Q: The target is a Streptomyces protein of the 4'-phosphopantetheinyl transferase superfamily: MPGGQPDPAALELLDAGERERLDRINHPGQATQFVGSRAGARHVLARLLQVSPREIRFGRDSCPECGSSQHGPPIVAHPATPFRISLSHSGGRCLFAVARFPVGVDVEGVREMDTEELGHVALTAAERRHIRALPPGPARHRAFLRCWTRKEAVLKAVGTGIAGDLSAIETHPGSPGSATVAAGVPGTPGTWTVTDLDTPGKWVATAALPSHVPVTVRLQRLPAVPLSISSISDQ

The starting binder is a nanobody, numbered sequentially along its chain: QWQLVESGGGLVQAGGSLRLSCTASGFTVSNYVIGWYRQTAGNEREWVAFITPAGRTGYADSVKGRFTISRDNAKNTVYLQMNSLKPEDTAVYYCAAFDPLGRGRSWGQGTPVTVSS

Here is the predicted structure of the unmutated complex.
């Protein structure tokens, strides 16, 4: 069935909560992408943890700021593991990160935006100055999303919800490729390295890792799986 | 379900003052960015001021120093105090609630303000 049918083997990997979420997705392409991205994440973790993909259970940790499990970071609930995870998707692009340290990823499709209004809400003065120096139109939209994906990746890695003042998090959009971002709450790392991910087409994406971690970030397409999945490791 | 109702508009002479109110029902104003906007006939809606859940405020350059946004959580209401009004402030004023990415806006019906010279 071309175009709209999820892989039956991938469907069988989903747990009850994932199936319930799938049932609420009306768009066939989005449903296929959801199933594929979850199956892909399960296959990656299954290899790393040496278990069946069906055995993987996802959950949520407590928010490090307020303690609630309603909006804390996603985790691998079973099997027990030192691995940390982050997921993001936008349109037809999905990112999945796994690491032995806190990690965050975010991807956004480039779109029309009122960058002046949203910049006052979410950006620092320095970030707004950077954007205003660019030509109106797509250049400003991409620059806003660079700031946004850097902030979102860091917030995911910290593990907090949408609390706090986003305009207090400086992401240094004028620093191409990567930057050091100060953010966090007591008990979490206070500085993060954000890395711009090379996502071809109309996407902007970022990975965030603690600044003390001496690793490079690479995107890696998953081997020999007919699913559209991107990882933060690139070989 | 989610409603925003503006009030307090009217006719005022240049140099005068008005206070607009935006009262919400169906949601808590302190959980969202609340913005004031204005629109003249034939033009796009223009951002005027906002207040974030954390209480940070911002203003368009054209109104900075003359307008003040504030929030009363007990009344679930956001105010726009407009001082030193000019004829160019004449517009229909709207409030809106939205998330920090500007998605999912909920708008009020608007309250007209006329500043006579």
């Amino acid at each position: 069935m071309p175009g709209g049918q999820p892989d039956p083997a991938a469907l069988e990997l989903l747990d009850a909560g994932e199936r319930e979420r799938l049932d609420r997705i009306n768009h066939p392409g989005q449903a296929t992408q959801f199933v594929g991205s979850r199956a892909g994440a399960r296959h990656v973790l299954a290899r790393l943890l040496q278990v069946s993909p069906r055995e993987i259970r996802f959950g949520r940790d407590s928010c490090p700021e307020c303690g609630s499990s309603q909006h804390g970071p996603p985790i691998v609930a079973h099997p027990a593991t030192p691995f940390r995870i982050s997921l993001s998707h936008s349109g037809g692009r999905c990112l999945f990160a796994v690491a032995r340290f806190p990690v965050g990823v975010d991807v956004e499709g480039v779109r029309e935006m009122d960058t002046e209004e949203l910049g006052h809400v979410a950006l620092t003065a320095a970030e707004r100055r950077h954007i205003r120096a660019l030509p109106p139109g797509p250049a400003r939209h991409r620059a806003f999303l660079r700031c946004w994906t850097r902030k979102e990746a860091v917030l995911k890695a910290v593990g907090t919800g949408i609390a706090g003042d986003l305009s207090a998090i400086e992401t240094h959009p004028g620093s191409p490729g990567s930057a050091t971002v100060a953010a966090g709450v007591p008990g979490t790392p206070g500085t993060w390295t954000v890395t711009d991910l090379d996502t071809p087409g109309k996407w902007v994406a970022t990975a965030a890792l603690p600044s003390h971690v001496p690793v490079t970030v690479r995107l890696q397409r998953l081997p020999a799986v007919p699913l559209s999945i991107s990882s933060i490791s690139d070989q | 379900q989610w409603q925003l109702v503006e009030s307090g508009g009217g006719l005022v002479q240049a140099g005068g003052s008005l206070r607009l109110s935006c009262t919400a029902s169906g949601f808590t104003v302190s959980n969202y960015v609340i913005g004031w906007y204005r629109q003249t006939a034939g033009n796009e809606r223009e951002w005027v001021a906002f207040i974030t859940p954390a209480g940070r405020t911002g203003y368009a350059d054209s109104v900075k120093g003359r307008f003040t946004i504030s929030r009363d959580n007990a009344k679930n209401t956001v105010y726009l105090q407009m001082n030193s009004l000019k004829p160019e402030d004449t517009a229909v004023y709207y409030c809106a609630a939205f998330d920090p990415l500007g998605r999912g806006r909920s708008w009020g019906q608007g309250t007209p303000v006329t500043v006579s010279s």

How does it sit?

A: Binder Val33, Trp47, Phe50, Arg56 and Phe98 gather around the target's helical His120 and Val121, while binder Tyr37 and Arg105 engage target Glu117. In CDR3, Pro100 and Leu101 lie against target Trp148. Every structure and effect on binding here comes from computation, not experiment.

Q: Binder Pro100 touches target Trp148 and Leu166. Would P100Y give me a better binder?

A: Yes, a better predicted binder, and it becomes the current lead. Tyr100 keeps both contacts and adds target Val121 and Ile162, so its ring probably fills this hydrophobic patch more fully.

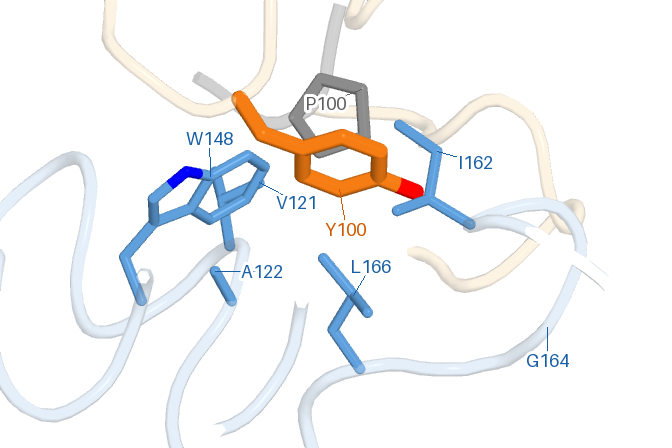
P100Y, with the old side chain gray, the new one orange, and target residues including Val121, Trp148 and Ile162 blue. Here and below, any dashes link polar atoms that lie close in one sampled model; the text follows the consensus of the predictions, so the two can differ.

Q: Binder Phe50 in CDR2 meets target His120 and Val121, Asp99 grazes target Leu118, and Tyr100 occupies that patch. Does the F50R, D99E, Y100T design hold on more tightly?

A: Seemingly not; its predicted grip loosens greatly. No reliable pose emerges, perhaps because two aromatic rings go at once.

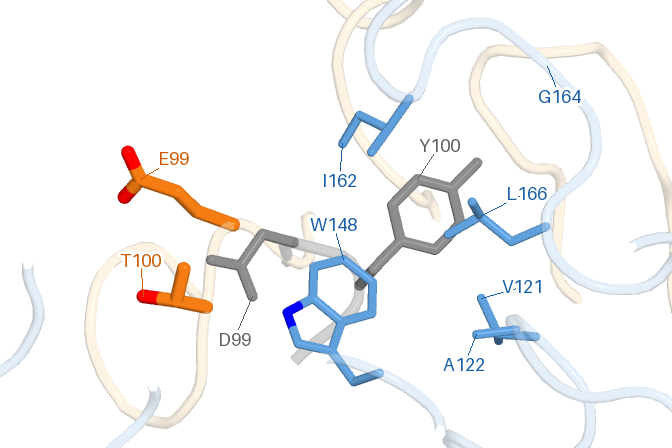
Y100T and D99E overlaid on the earlier pose, near target Val121 and Trp148.

Q: Binder Ala54 skims the target's Ala163 to Asp165 loop, Phe98 contacts target Leu118, and Arg103 pairs with target Glu108 beside Arg111. Rate A54D, F98V and R103K together: helps, hurts or neutral?

A: Hurts badly, in the prediction. The binder cannot be placed with confidence, so no contacts reveal which replacement is responsible.

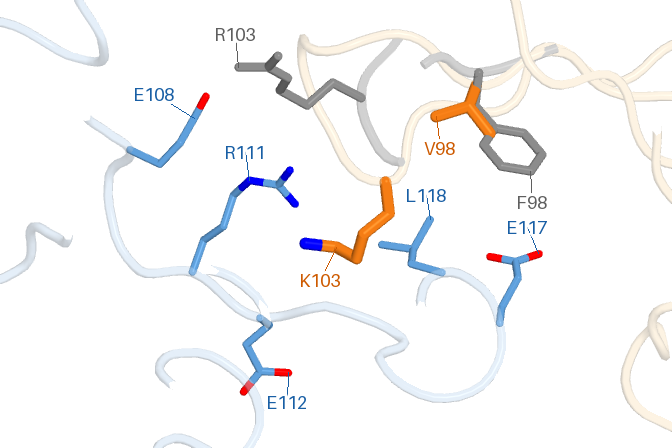
R103K and F98V overlaid on the earlier pose, near target Glu108, Arg111 and Leu118.

Q: Take Ala54 and Phe98 again, plus CDR2's Gly58, which has no steady contact. Is A54P, G58V, F98N bad news?

A: No, good news: predicted binding rises, and all three carry forward. Val58 reaches target His120, Pro54 still skims the loop, and Asn98 has no lasting contact. Binder Phe50 shifts from target His120 to Glu117, and binder Thr52 meets target Val121. The added packing may help, but no replacement can take sole credit.

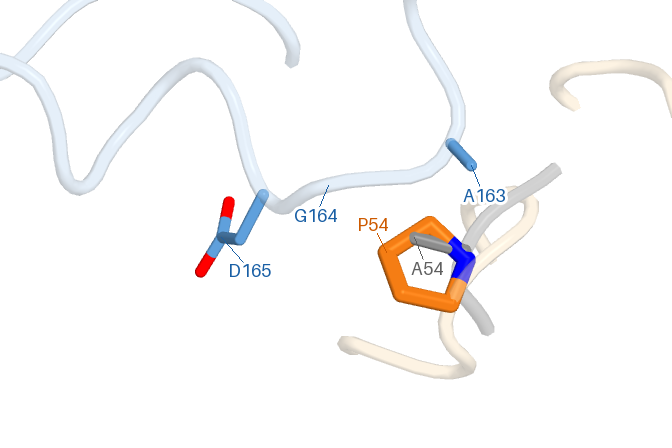
A54P beside target Ala163, Gly164 and Asp165.

Q: Binder Tyr100 now touches target Val121, Ala122, Trp148, Ile162 and Leu166. How would you describe the impact of Y100H?

A: Strongly negative for predicted binding. Histidine retains only Trp148 and Leu166, suggesting that a smaller, more polar ring cannot span the patch.

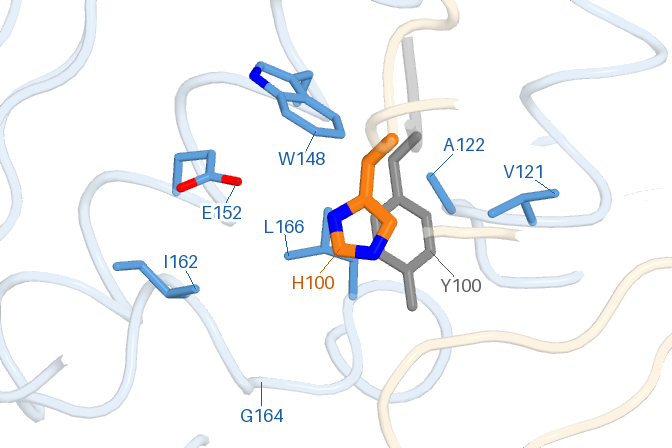
Y100H among target Val121, Trp148, Ile162 and Leu166.

Q: CDR3's Arg103 forms a salt bridge with target Glu108 but lies against the like-charged target Arg111. Is R103Y predicted to improve on the current lead?

A: No, a step backward. Tyrosine hydrogen-bonds to Arg111 but gives up the salt bridge, which apparently matters more than relief from repulsion.

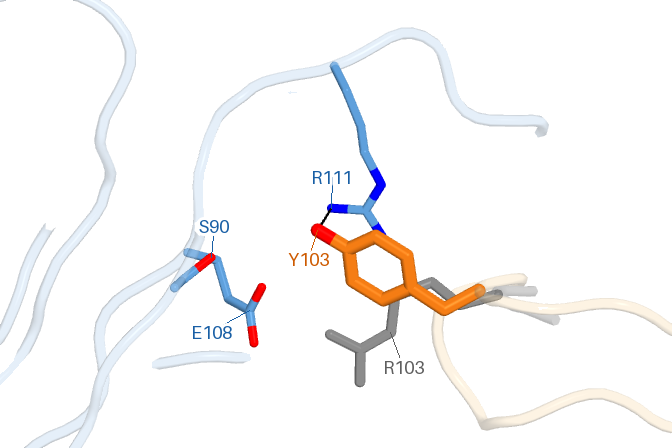
R103Y near target Ser90, Glu108 and Arg111.

Q: Binder Arg56 pairs with target Asp165 and hydrogen-bonds to target Ser167 and the His120 and Val121 backbone. Binder Leu101 rests on target Glu108, Phe144 and Trp148. Would R56E and L101I, with R103W at the Glu108 bridge, make a better binder?

A: No, a far worse one is predicted, without a dependable pose. Removing both salt bridges and putting an acid near Asp165 are plausible causes.

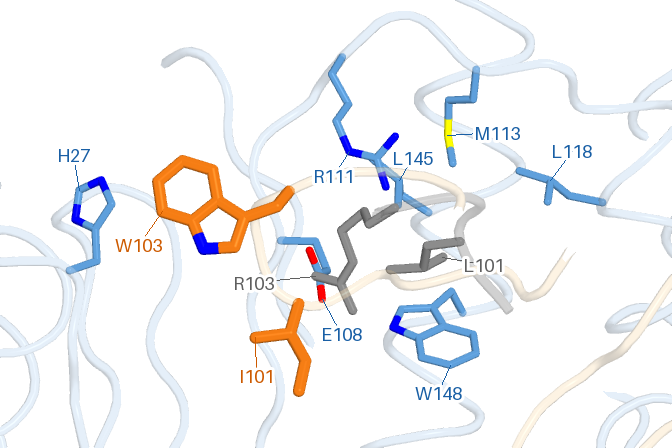
L101I and R103W overlaid on the earlier pose, near target Glu108, Arg111 and Trp148.

Q: Binder Phe50 lies on target Glu117 and Val121, Tyr100 fills its patch, and Arg105 pairs with target Glu117. Does F50I, Y100S, R105Q grip more tightly?

A: Seemingly not; the modelled grip is much looser and the pose uncertain. Losing aromatic surface and a charge pair could both contribute.

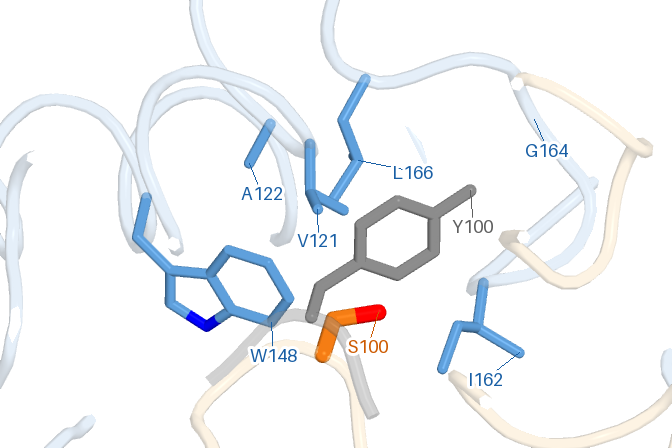
Y100S near target Val121, Trp148 and Ile162.

Q: Binder Pro54 skims its loop, Arg56 holds its polar network, and Tyr100 spans its patch. Do P54A, R56K and Y100M together help, hurt or do nothing?

A: They hurt predicted binding severely. Ala54 grazes target Ala163, Lys56 keeps only target Ser167, and Met100 only target Trp148. Thinner contact at both 56 and 100 may explain it.

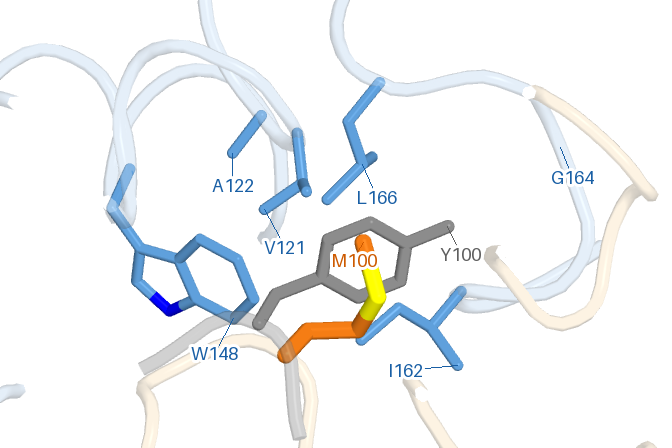
Y100M near target Val121, Trp148 and Leu166.

Q: Binder Thr52 touches target Val121, Pro54 borders the loop, and Arg105 pairs with target Glu117. Is T52V, P54S, R105K bad news?

A: No, the prediction is neutral, so the current lead stays. Val52 and Lys105 preserve those contacts, and Ser54 remains at the loop's edge, though opposing effects could be cancelling.

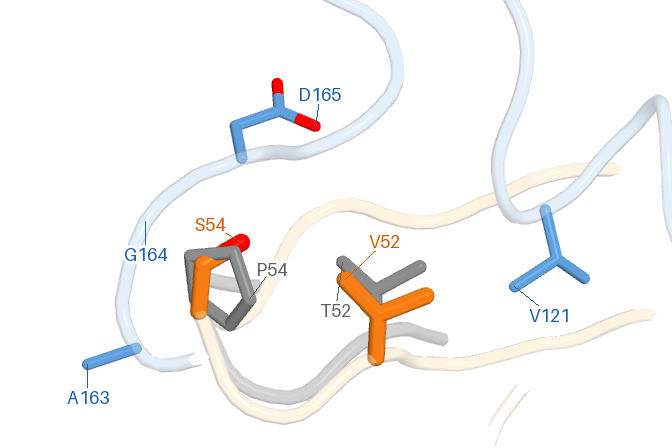
P54S and T52V near target Val121, Ala163 and Asp165.

Q: Besides packing near target Trp148, binder Leu101 hydrogen-bonds through its backbone to target Arg111. What is the impact of L101M, with R103Y and R105K at CDR3's salt bridges?

A: Very negative, by the prediction. Met101 touches more of the target, including Leu145, and Lys105 keeps its bridge. Tyr103 hydrogen-bonds to target Ser90 and Arg111, but the Glu108 bridge and the backbone bond disappear, perhaps outweighing the gains.

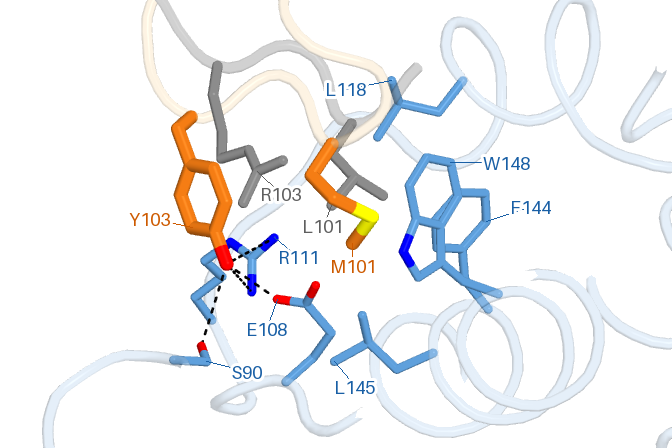
L101M and R103Y near target Glu108, Arg111 and Trp148.

Q: Back at the hydrophobic patch under binder Tyr100, is Y100S alone predicted to be an improvement?

A: No, a large step backward, with no trustworthy pose. This isolates position 100, where serine is probably too small and polar to cover the patch.

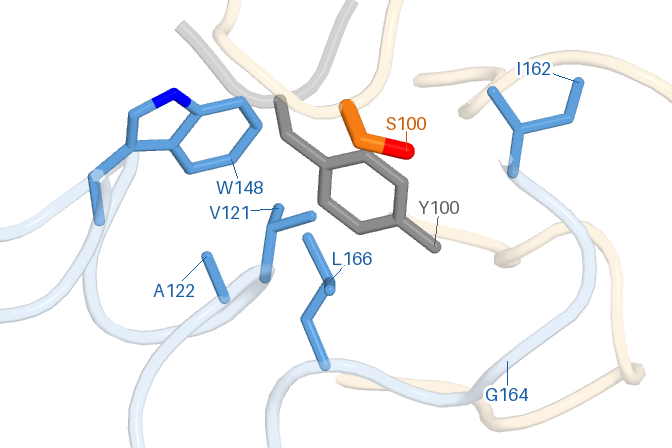
Y100S among target Val121, Trp148, Ile162 and Leu166.

Q: Binder Val58 leans on target His120. Would ordering V58I get me a better binder?

A: No, an equivalent one is expected, so valine stays. Isoleucine only brushes target His120 and Val121, and its extra carbon seems to add nothing useful.

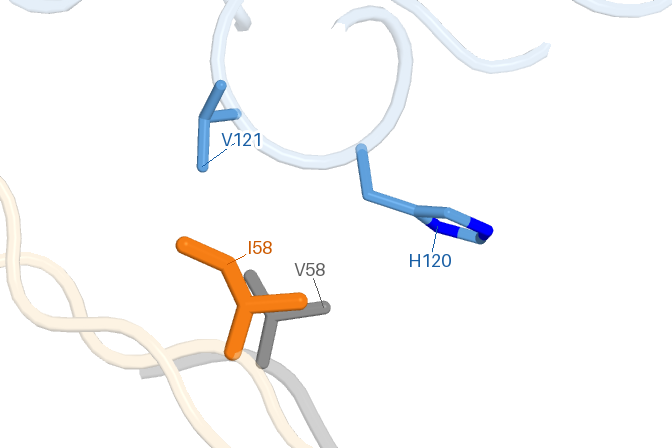
V58I beside target His120 and Val121.

Q: CDR2's Arg56 still links target Asp165, Ser167 and the His120 and Val121 backbone. Does R56H hold on more tightly?

A: Seemingly yes, in the prediction, and it becomes the current lead. His56 trades that network for packing against Asp165 and a hydrogen bond to its backbone. Binder Pro54 settles onto target Ala163, and binder Leu101 reaches target Met113. The compact ring may allow a closer fit.

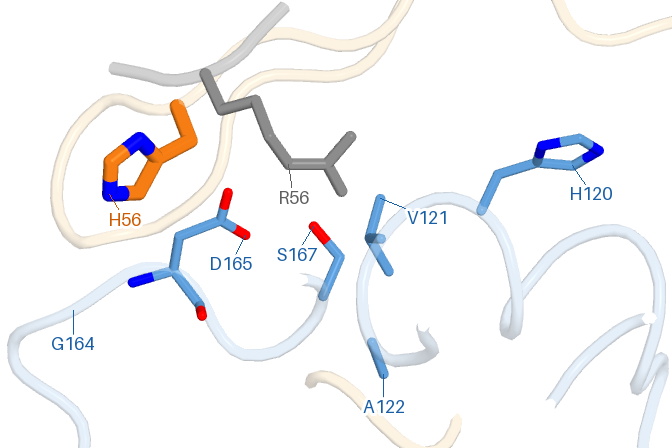
R56H near target His120, Val121, Asp165 and Ser167.

Q: Binder Arg105 pairs with target Glu117. How does R105K rate alone?

A: It hurts predicted binding. Lysine keeps the salt bridge, so the contacts do not explain the loss. Its earlier neutral showing came with other replacements and a different lead.

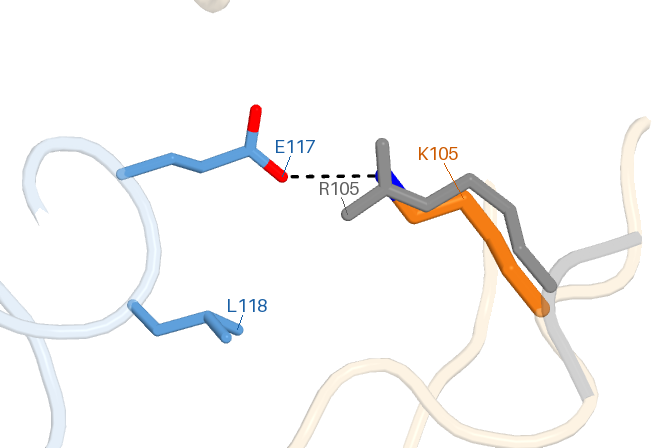
R105K beside target Glu117 and Leu118.

Q: Binder Phe50 and Thr52 share target Val121, while Leu101 nestles among target Glu108, Met113, Phe144, Leu145 and Trp148. Is F50N, T52L, L101D bad news?

A: Yes, predicted binding suffers heavily, and no convincing pose remains. Aspartate in a greasy pocket beside Glu108 is a likely liability, though its effect is not isolated.

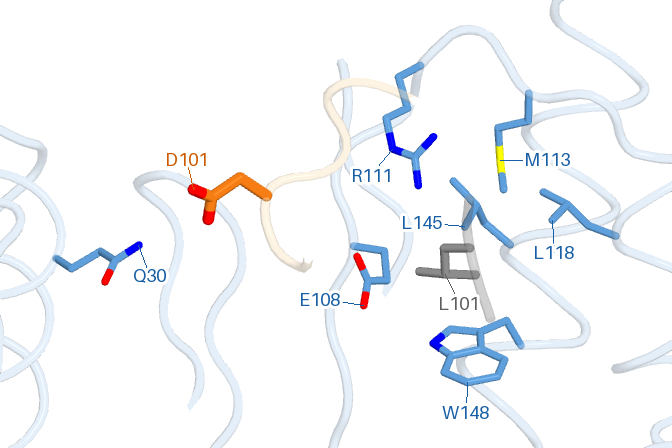
L101D overlaid on the earlier pose, near target Glu108, Met113 and Trp148.

Q: Which design is best overall?

A: The one carrying A54P, R56H, G58V, F98N and P100Y, with a confidently modelled interface and far better predicted binding than the start: QWQLVESGGGLVQAGGSLRLSCTASGFTVSNYVIGWYRQTAGNEREWVAFITPPGHTVYADSVKGRFTISRDNAKNTVYLQMNSLKPEDTAVYYCAANDYLGRGRSWGQGTPVTVSS

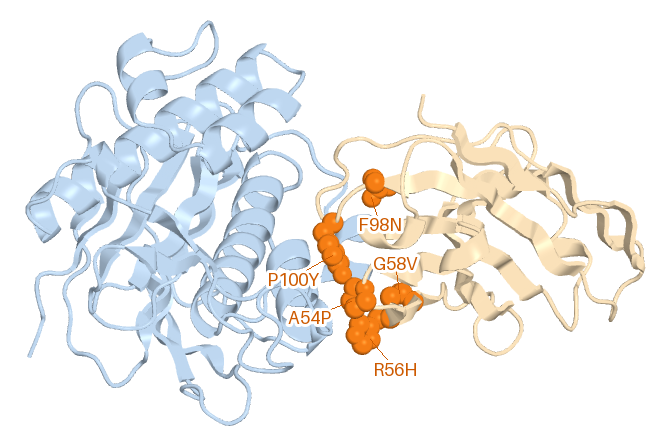
The final complex, with the target pale blue, the binder pale orange, and side chains that differ from the start as orange spheres.

Q: What does this target want from a binder?

A: The predictions favor a large aromatic at binder position 100, where tyrosine spans target Val121, Trp148, Ile162 and Leu166 and beats proline, histidine and serine. Beside it, hydrophobic Leu101 fits the pocket around target Phe144, although it is only ever replaced alongside other residues. They also favor arginines at 103 and 105, facing target Glu108 and Glu117, and histidine at 56, against target Asp165.

Binder Tyr37, Trp47, Phe50, Thr52 and Val58 supply aromatic and compact packing along the target helix from Glu117 to Val121, with some apparent latitude at 52 and 58. The predictions argue against shrinking residue 100, giving up the Glu108 salt bridge or assuming lysine can stand in for Arg105, and more tentatively against removing the Phe50 ring or putting acids at 54, 56 or 101.